# Changing an antibody Fv against a BrnT family toxin

Target, a BrnT family toxin from Betaproteobacteria: MHFTCDPNKSRANYFKHGIVLEFAQFLDWTKEVVWQDVRYNYNEVRMSGLVPLEGKLYAVVYVLRAESTRIISLRTANKREVKRYEKNQ

Starting antibody Fv: VH: EVQLQESGTELVKPGASVKISCKASGYTFTRHGMHWVKQRPEQGLEWIGYIDPSNGKTKYNEKFKVKATLTADQSSSTAYMQLNSLTSEDSAVYFCKRFRIHRNDPDYWGQGTTLTVSS VL: DIELTQSPSSLSASLGGKVTITCKASQDVHFNIGWYQHKPGKGPRLLIHYADILEPGIPSRFRGSGSGRDYSFSISNLEGGDIATYYCLQGLMPLTFGGGTKLEIK

This is the structural model for those sequences.
Amino acid sequence: MHFTCDPNKSRANYFKHGIVLEFAQFLDWTKEVVWQDVRYNYNEVRMSGLVPLEGKLYAVVYVLRAESTRIISLRTANKREVKRYEKNQ
Amino acid sequence: EVQLQESGTELVKPGASVKISCKASGYTFTRHGMHWVKQRPEQGLEWIGYIDPSNGKTKYNEKFKVKATLTADQSSSTAYMQLNSLTSEDSAVYFCKRFRIHRNDPDYWGQGTTLTVSS
Amino acid sequence: DIELTQSPSSLSASLGGKVTITCKASQDVHFNIGWYQHKPGKGPRLLIHYADILEPGIPSRFRGSGSGRDYSFSISNLEGGDIATYYCLQGLMPLTFGGGTKLEIK
């Protein structure tokens, strides 16, 4: 899986959420719980995922592109999201 | 207080194996990845690899994939690096380190383990 | 792998002076550069992360800057306690380090 991101959005994510978008590539995507956002008329597929690493859970928003996955946002999952993840195990 | 306490200085013969330890305290061991770094004066610092203590998953620098084996023991909060088939090229200072993912996660290093491989 | 070319390999400077160290990456690292101070017998100490953000407790006389592939680190008002080896590190896996800069104070 080839990950991309906008460096300016990664910098904004760092100041907002404390994590750079580039870190998404190190998450354990084999354990992802995911759903698609179809509410908008995009020319690309938008996904929301809960992805673990190091005993912690992360919330990721990303866009599927032909040859890459573009990361839009990355943050630590909240309590509701942790419960959602546990229910889908 | 977070501490990463490494095992002491090792003097070993070529061809032997050694297991270096890194005991973590002051935080939940399974919630932070552990990295290992090699230091030699002429080569600087080289990343060896990484272990996730929560599940034992590892990633290695390809240069070290055969040389090093990373493990973690949750019950003792200790990470280990085994180095095999030692040569003089393995003489170095070896550090364990906790890597920053989140801005609020401080960066910590062990004090270093000096390994000398000598006939 | 992302190669970091750090310059110079050694520096000699006077107390109260200023030094500047550069780190050039083989590809864009998107500000993912950290600067470390290393003294013998201790683990390296992180001074600056994300190119220009000081770690808590680090005096403002330490400064980082840069973007893309080109990054700089400076120390103003040099003190005897600044005698150390300094390294840049890029945080995109696999982690890679600059070759280091030994700082001596005359």

The target site combines aromatic helix residues (Y14, F15, F23 and F26), charged neighbours (R11, E22 and D28) and a loop containing E54 and G55. At the start, the heavy chain meets that loop and the region around target G18, while the light chain covers target P7, R11 and E22. Numbering runs sequentially along each chain, without an antibody numbering scheme.

All structures and binding effects described here are computed, and none is measured. Each variant is built on and compared with the current lead, initially the starting design.

## Heavy-chain Y50E/R103N

Q: Heavy-chain Y50 in CDR-H2 hydrogen-bonds to target E54, and heavy-chain R103 in CDR-H3 lies against target Y14, F15 and G18. What happens with glutamate and asparagine in their places?

A: Predicted affinity decreases sharply, and the starting design stays. The variant cannot be reliably placed on the target, so its contacts are unknown. Repulsion between the new glutamate and target E54 is plausible, though either change could be responsible.

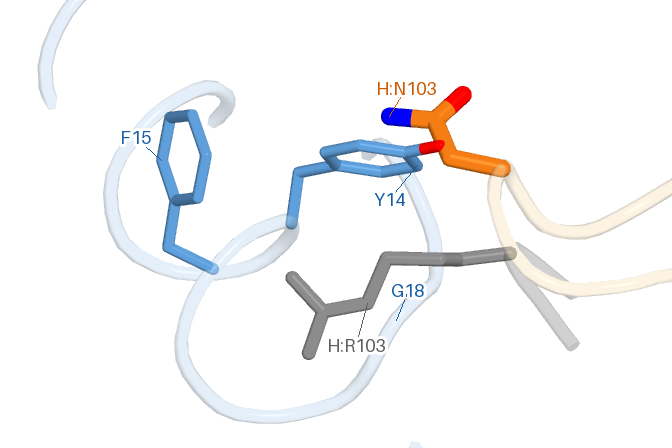
Heavy-chain R103N is overlaid on the earlier pose near target Y14, F15 and G18, with the old side chain gray, the new one orange and target residues blue. These views use one predicted model apiece and draw its polar contacts as dashes; the text counts only contacts that most of the models share.

## Heavy-chain N104D / light-chain Y50L

Q: Heavy-chain N104 in CDR-H3 has no lasting target contact, while light-chain Y50 in CDR-L2 rests on target R11, Y14 and V20. How do aspartate and leucine compare?

A: The pair is expected to enhance affinity, and this variant becomes the current lead. The leucine retains target Y14 and V20, and its backbone hydrogen-bonds to target R11. Heavy-chain R103 trades packing on target F15 for a bond to the Y14 backbone. A smaller hydrophobic residue may fit this helix better, although the aspartate, still without a steady partner, could contribute indirectly.

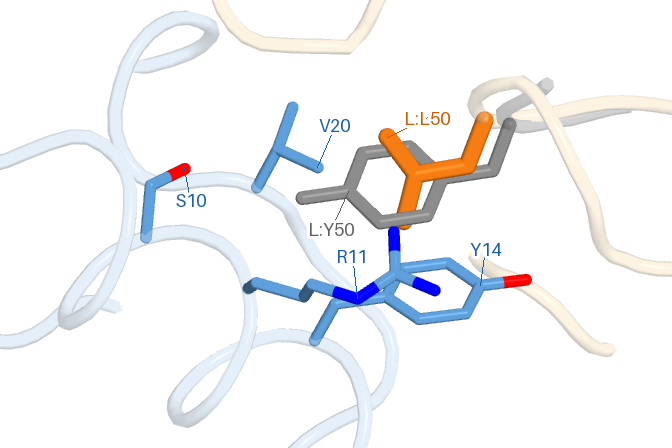
Light-chain Y50L is shown with target S10, R11, Y14 and V20.

## Heavy-chain T30G/R103G

Q: Heavy-chain T30 in CDR-H1 grazes target E54 and G55. Heavy-chain R103 packs against target Y14 and G18 and bonds to the backbone at Y14, F15 and G18. What if both become glycine?

A: The variant is far inferior by the score and is dropped. Heavy-chain G30 still brushes target E54, but heavy-chain G103 keeps only its backbone bond to target G18. Lost side-chain contacts are a likely cost, and either glycine may loosen its loop.

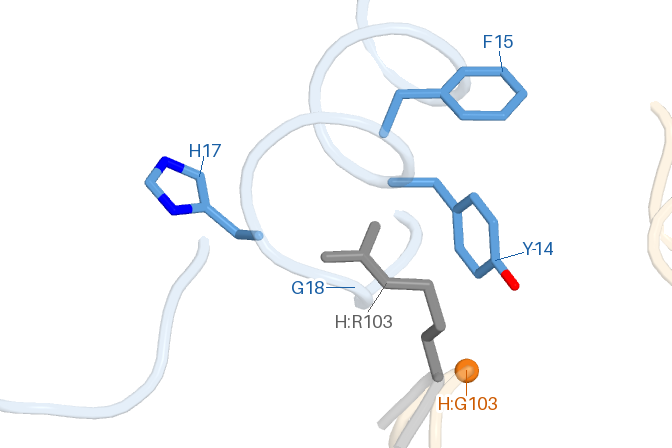
Heavy-chain R103G appears beside target Y14, F15, H17 and G18.

## Heavy-chain K57R / light-chain N32L

Q: Heavy-chain K57 in CDR-H2 forms a salt bridge with target D28, and light-chain N32 in CDR-L1 just reaches target V20 and E22. What do arginine and leucine do here?

A: Predicted affinity increases, and both changes join the current lead. The arginine keeps the salt bridge and adds hydrogen bonds to the backbone of target F26 and L27. The leucine settles against target V20 and E22, while heavy-chain H35, Y50 and K59 gain contact with target F26. Arginine's extra hydrogen-bond donors and the fuller nonpolar packing may both contribute.

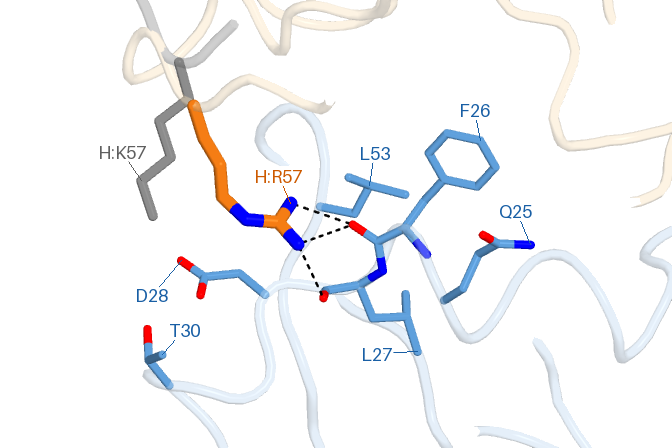
Heavy-chain K57R is drawn near target F26, L27 and D28.

## Heavy-chain F99D / light-chain L92V

Q: Heavy-chain F99 in CDR-H3 touches target F23 and F26, and light-chain L92 in CDR-L3 leans on target E22. How do aspartate and valine fare?

A: They are predicted to be harmful and are not kept. The aspartate leaves both aromatic rings and sits near target E54, another negative charge. The shorter valine has no steady contact, and heavy-chain H35 loses target F26. Lost packing and repulsion probably add together.

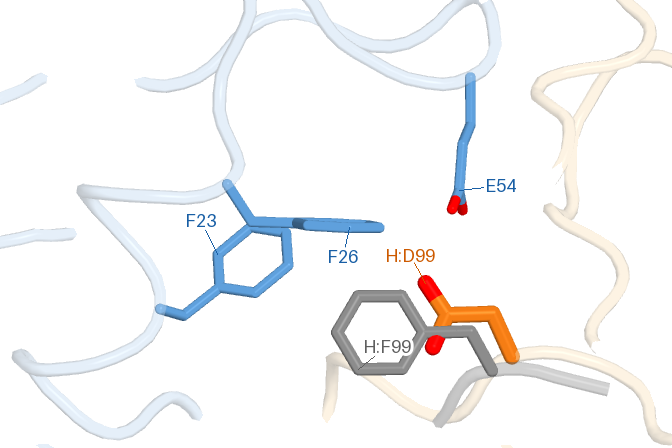
Heavy-chain F99D is shown among target F23, F26 and E54.

## Heavy-chain P106K / light-chain M93L

Q: Heavy-chain P106 in CDR-H3 makes no persistent target contact, while light-chain M93 in CDR-L3 lies on target Q25 and F26. What follows from lysine and leucine?

A: This variant is superior by the score and takes over as the current lead. The leucine touches the same two residues, and the lysine finds no steady partner, so the contacts do not explain the gain.

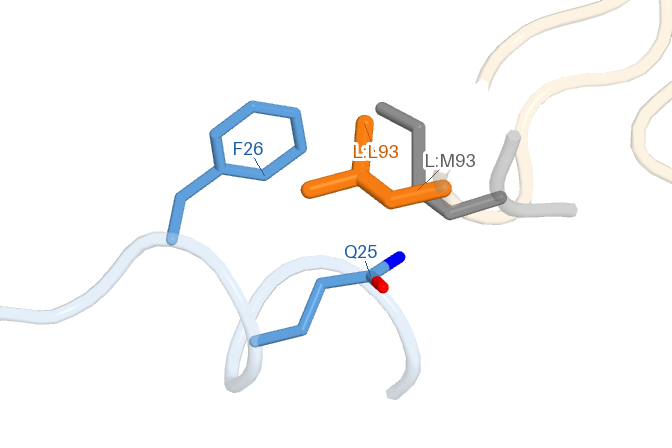
Light-chain M93L appears with target Q25 and F26.

## Heavy-chain K59T / light-chain L93N

Q: Heavy-chain K59 in CDR-H2 bonds to the backbone of target Q25 and touches target F26. Light-chain L93 packs against both. What is the effect of threonine and asparagine?

A: The changes are expected to reduce affinity and are discarded. The threonine loses contact, and the asparagine offers only a backbone hydrogen bond to target Q25. Heavy-chain H35 and Y50 also leave target F26, suggesting that these short polar residues undo the enclosure around its ring.

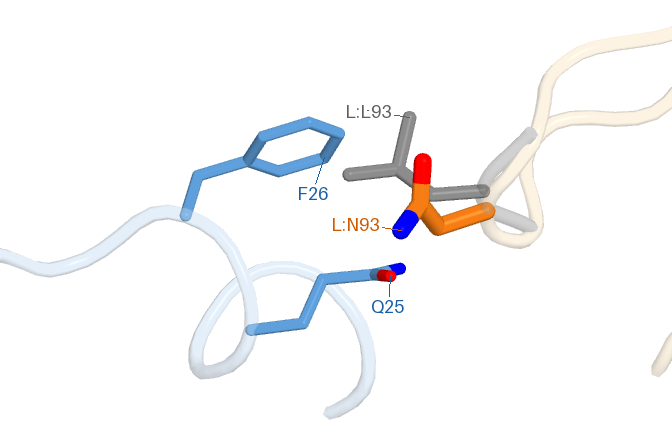
Light-chain L93N is drawn beside target Q25 and F26.

## Heavy-chain Y50L / light-chain G91K

Q: Heavy-chain Y50 touches target F26 and hydrogen-bonds to target E54, while light-chain G91 in CDR-L3 skims target Q25. What if they become leucine and lysine?

A: Predicted affinity decreases, so the current lead stands. The leucine retains target F26 but has no hydroxyl for E54. The lysine's backbone bonds to target Q25 and light-chain F31 gains packing, yet heavy-chain H35 loses target F26 and light-chain L50 loses its bond to target R11. The missing hydroxyl may be one cost among several.

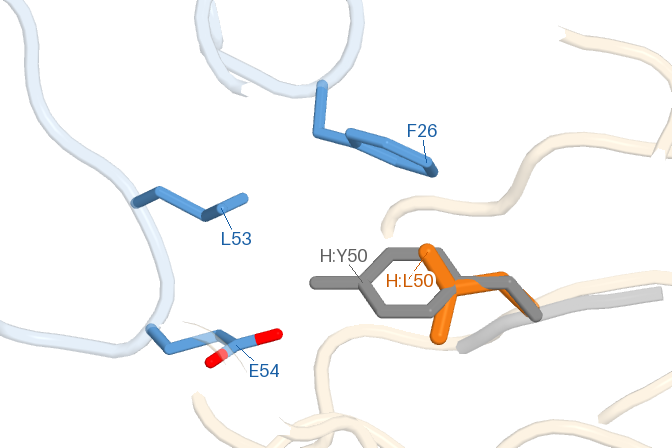
Heavy-chain Y50L is shown with target F26, L53 and E54.

## Heavy-chain R57N/R103S

Q: In the current lead, heavy-chain R57 bonds to the target F26 backbone and touches target D28, while heavy-chain R103 engages target Y14, F15 and G18. How do asparagine and serine compare?

A: They are predicted to be harmless but bring no clear gain, so both arginines stay. The asparagine hydrogen-bonds to target D28. The serine keeps the packing on target Y14 and G18 and the backbone bond to G18. Positive charge seems dispensable at both positions.

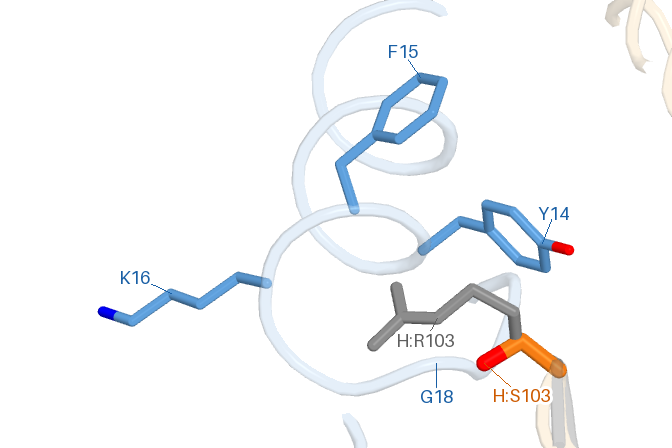
Heavy-chain R103S appears near target Y14, F15, K16 and G18.

## Heavy-chain S54G/R103K

Q: Heavy-chain S54 in CDR-H2 touches target E54 and bonds to the G55 backbone. What happens if it becomes glycine while lysine replaces heavy-chain R103 beside target Y14, F15 and G18?

A: Predicted affinity is about the same, and the current lead is retained. The glycine loses contact, while the lysine preserves the same contacts that serine makes at heavy-chain position 103. The side-chain hydrogen bonds of both old residues therefore look optional.

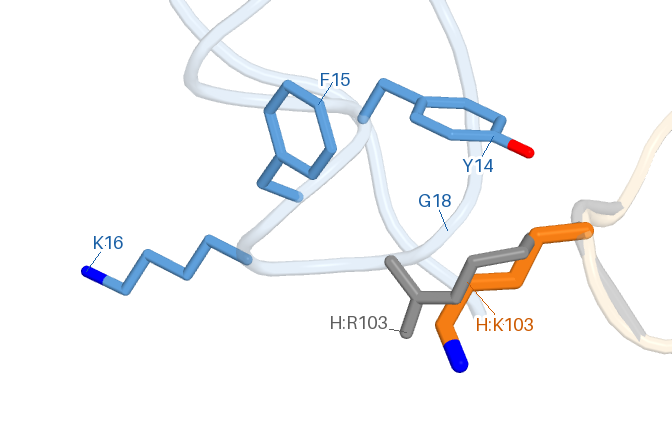
Heavy-chain R103K is drawn with target Y14, F15, K16 and G18.

## Heavy-chain G33K / light-chain I53L

Q: Heavy-chain G33 in CDR-H1 bonds through its backbone to target E54, and light-chain I53 in CDR-L2 rests on target Y14 and F15. What do lysine and leucine bring?

A: The variant is inferior by the score and is set aside. The leucine keeps both partners, and the lysine adds packing on target E54 and a bond to the F26 backbone. Despite other new contacts nearby, heavy-chain R31 loses target K56 and heavy-chain H35 loses target F26. Making room for lysine may displace CDR-H1.

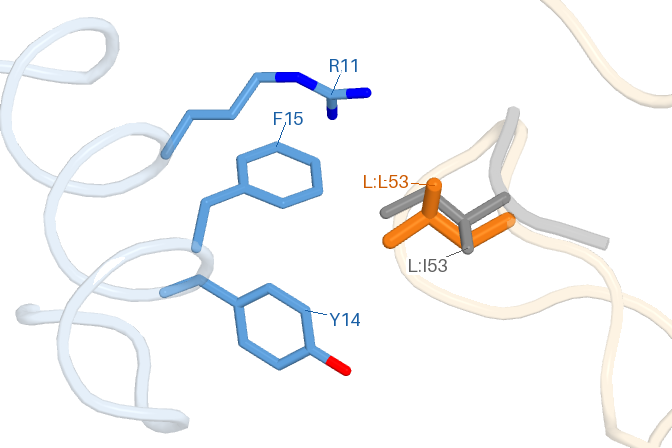
Light-chain I53L is shown beside target R11, Y14 and F15.

## Heavy-chain R31K/S54N

Q: Heavy-chain R31 in CDR-H1 hydrogen-bonds to target G55 and K56 and packs against the latter. Heavy-chain S54 meets target E54 and G55. How do lysine and asparagine fare?

A: The pair is predicted to be neutral and is not adopted. The lysine keeps both hydrogen bonds without the packing, and the asparagine lies against target E54 and G55. These similar side chains apparently hold the loop about as well.

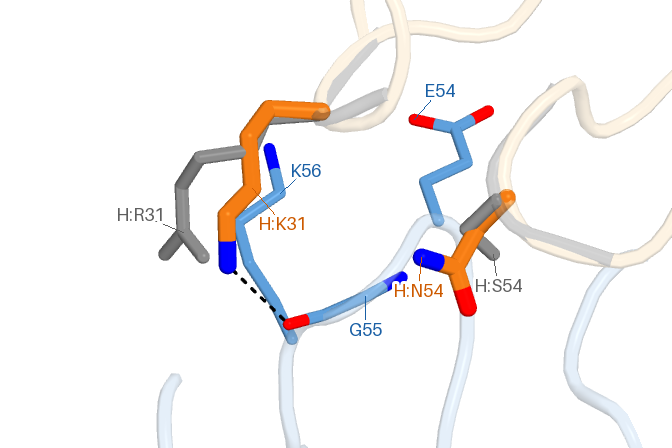
Heavy-chain R31K/S54N appears with target E54, G55 and K56.

## Heavy-chain R100V/I101L

Q: In CDR-H3, heavy-chain R100 only brushes target F23, while heavy-chain I101 sits against target F23 and Y58. What comes of valine and leucine?

A: Affinity is expected to stay about level, and the current lead remains. The valine is still peripheral, and the leucine keeps both aromatic partners while adding target L53. This hydrophobic patch seems to accept either isomer.

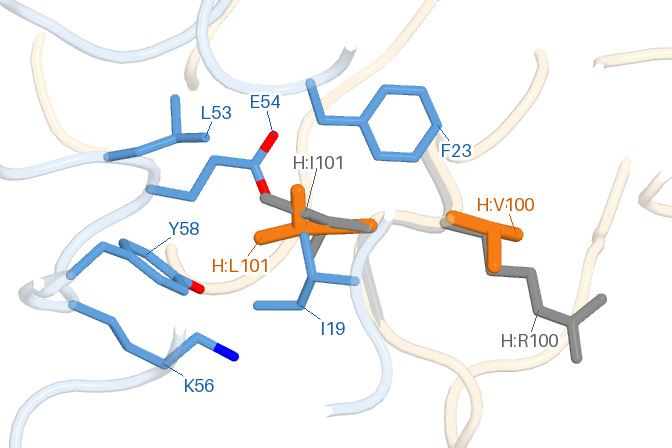
Heavy-chain R100V/I101L is drawn near target F23, L53 and Y58.

## Heavy-chain R57K / light-chain L93P

Q: Heavy-chain R57 contacts target D28 and the F26 backbone, and light-chain L93 covers target Q25 and F26. What happens with lysine and proline?

A: Predicted affinity decreases greatly, and neither change is kept. The lysine forms a salt bridge with target D28 but lacks the backbone bond. Although the proline retains both partners, heavy-chain H35 and Y50 lose target F26, and heavy-chain S54 loses its bond to target G55. Proline may distort CDR-L3, but its effect cannot be separated from the lysine's.

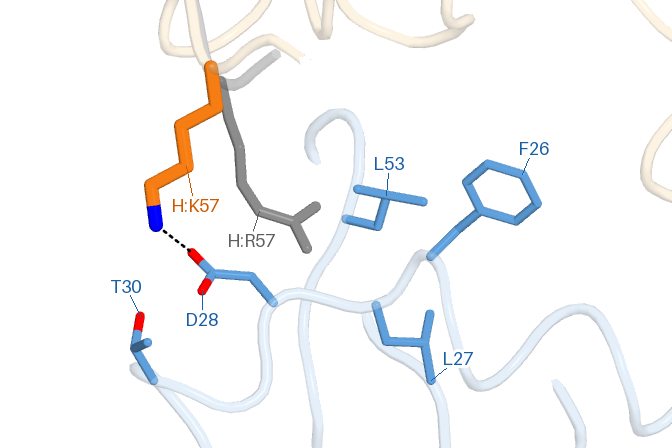
Heavy-chain R57K is shown near target F26, L27 and D28.

## Light-chain H30Y/D52E

Q: Light-chain H30 in CDR-L1 touches target P7 and hydrogen-bonds to target E22. Light-chain D52 in CDR-L2 forms a salt bridge with target R11. How do tyrosine and glutamate compare?

A: Together they are expected to reduce affinity, so the current lead holds. The tyrosine keeps target P7 but loses E22. The glutamate preserves the salt bridge, though light-chain L50 loses its backbone bond to target R11. The longer side chains may disturb the spacing these hydrogen bonds need.

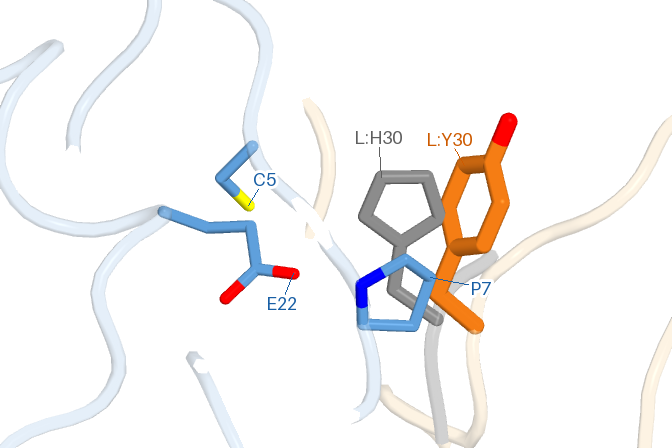
Light-chain H30Y appears beside target C5, P7 and E22.

## Heavy-chain R31V / light-chain L93R

Q: Heavy-chain R31 bonds to target G55 and K56, while light-chain L93 lies against target Q25 and F26. What is the effect of valine and arginine?

A: The pair is predicted to be very harmful and is dropped. The valine scarcely reaches target E54 and K56, and the arginine has no steady contact. Light-chain L92 gains a backbone bond to target Q25, but heavy-chain H35 loses target F26. Disrupting two regions at once probably explains the size of the loss.

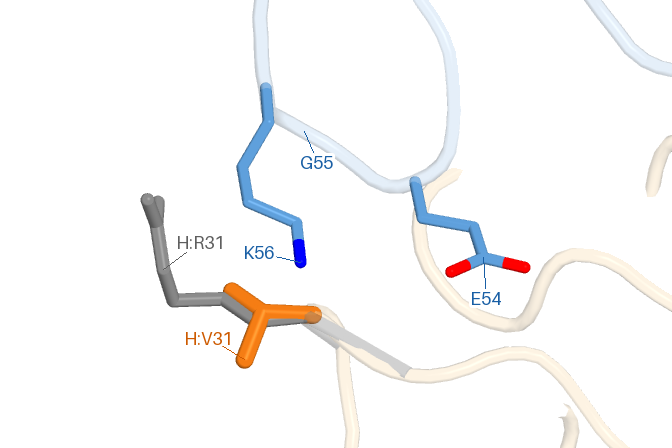
Heavy-chain R31V is drawn with target E54, G55 and K56.

## The final design

The best design carries heavy-chain K57R/N104D/P106K and light-chain N32L/Y50L/M93L, and it is far superior to the start by the score.

Its sequence: VH: EVQLQESGTELVKPGASVKISCKASGYTFTRHGMHWVKQRPEQGLEWIGYIDPSNGRTKYNEKFKVKATLTADQSSSTAYMQLNSLTSEDSAVYFCKRFRIHRDDKDYWGQGTTLTVSS VL: DIELTQSPSSLSASLGGKVTITCKASQDVHFLIGWYQHKPGKGPRLLIHLADILEPGIPSRFRGSGSGRDYSFSISNLEGGDIATYYCLQGLLPLTFGGGTKLEIK

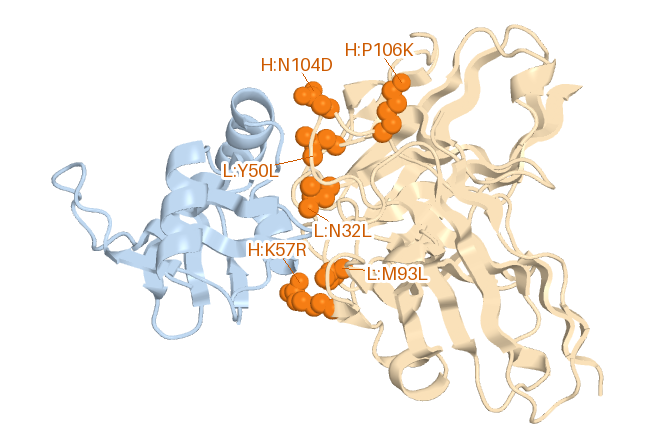
The final complex shows the target in pale blue and the binder in pale orange, with side chains that differ from the start as orange spheres.

## What this target wants from a binder

The predictions favor enclosing target F26 with heavy-chain H35, Y50, K59 and F99 and light-chain L93. Every variant seen to lose the heavy-chain H35 contact has lower predicted affinity. They also favor leucines at light-chain positions 32 and 50 around target V20, and isoleucine or leucine at heavy-chain position 101 against target F23 and Y58.

The favored polar contacts pair heavy-chain Y50 with target E54, light-chain H30 with target E22, and light-chain D52 with target R11. Arginine or lysine suits heavy-chain position 31 beside target G55, and arginine or asparagine suits heavy-chain position 57 beside target D28. Heavy-chain position 103 appears to need contact with target Y14 and G18, which arginine, lysine and serine all supply. Heavy-chain position 54 is tolerant.

The predictions argue against acidic residues at heavy-chain positions 50 and 99 near target E54, bulk at heavy-chain position 33, glycine at heavy-chain position 103, and asparagine, arginine or proline at light-chain position 93. Because every variant combines two changes, each single-position preference remains an inference.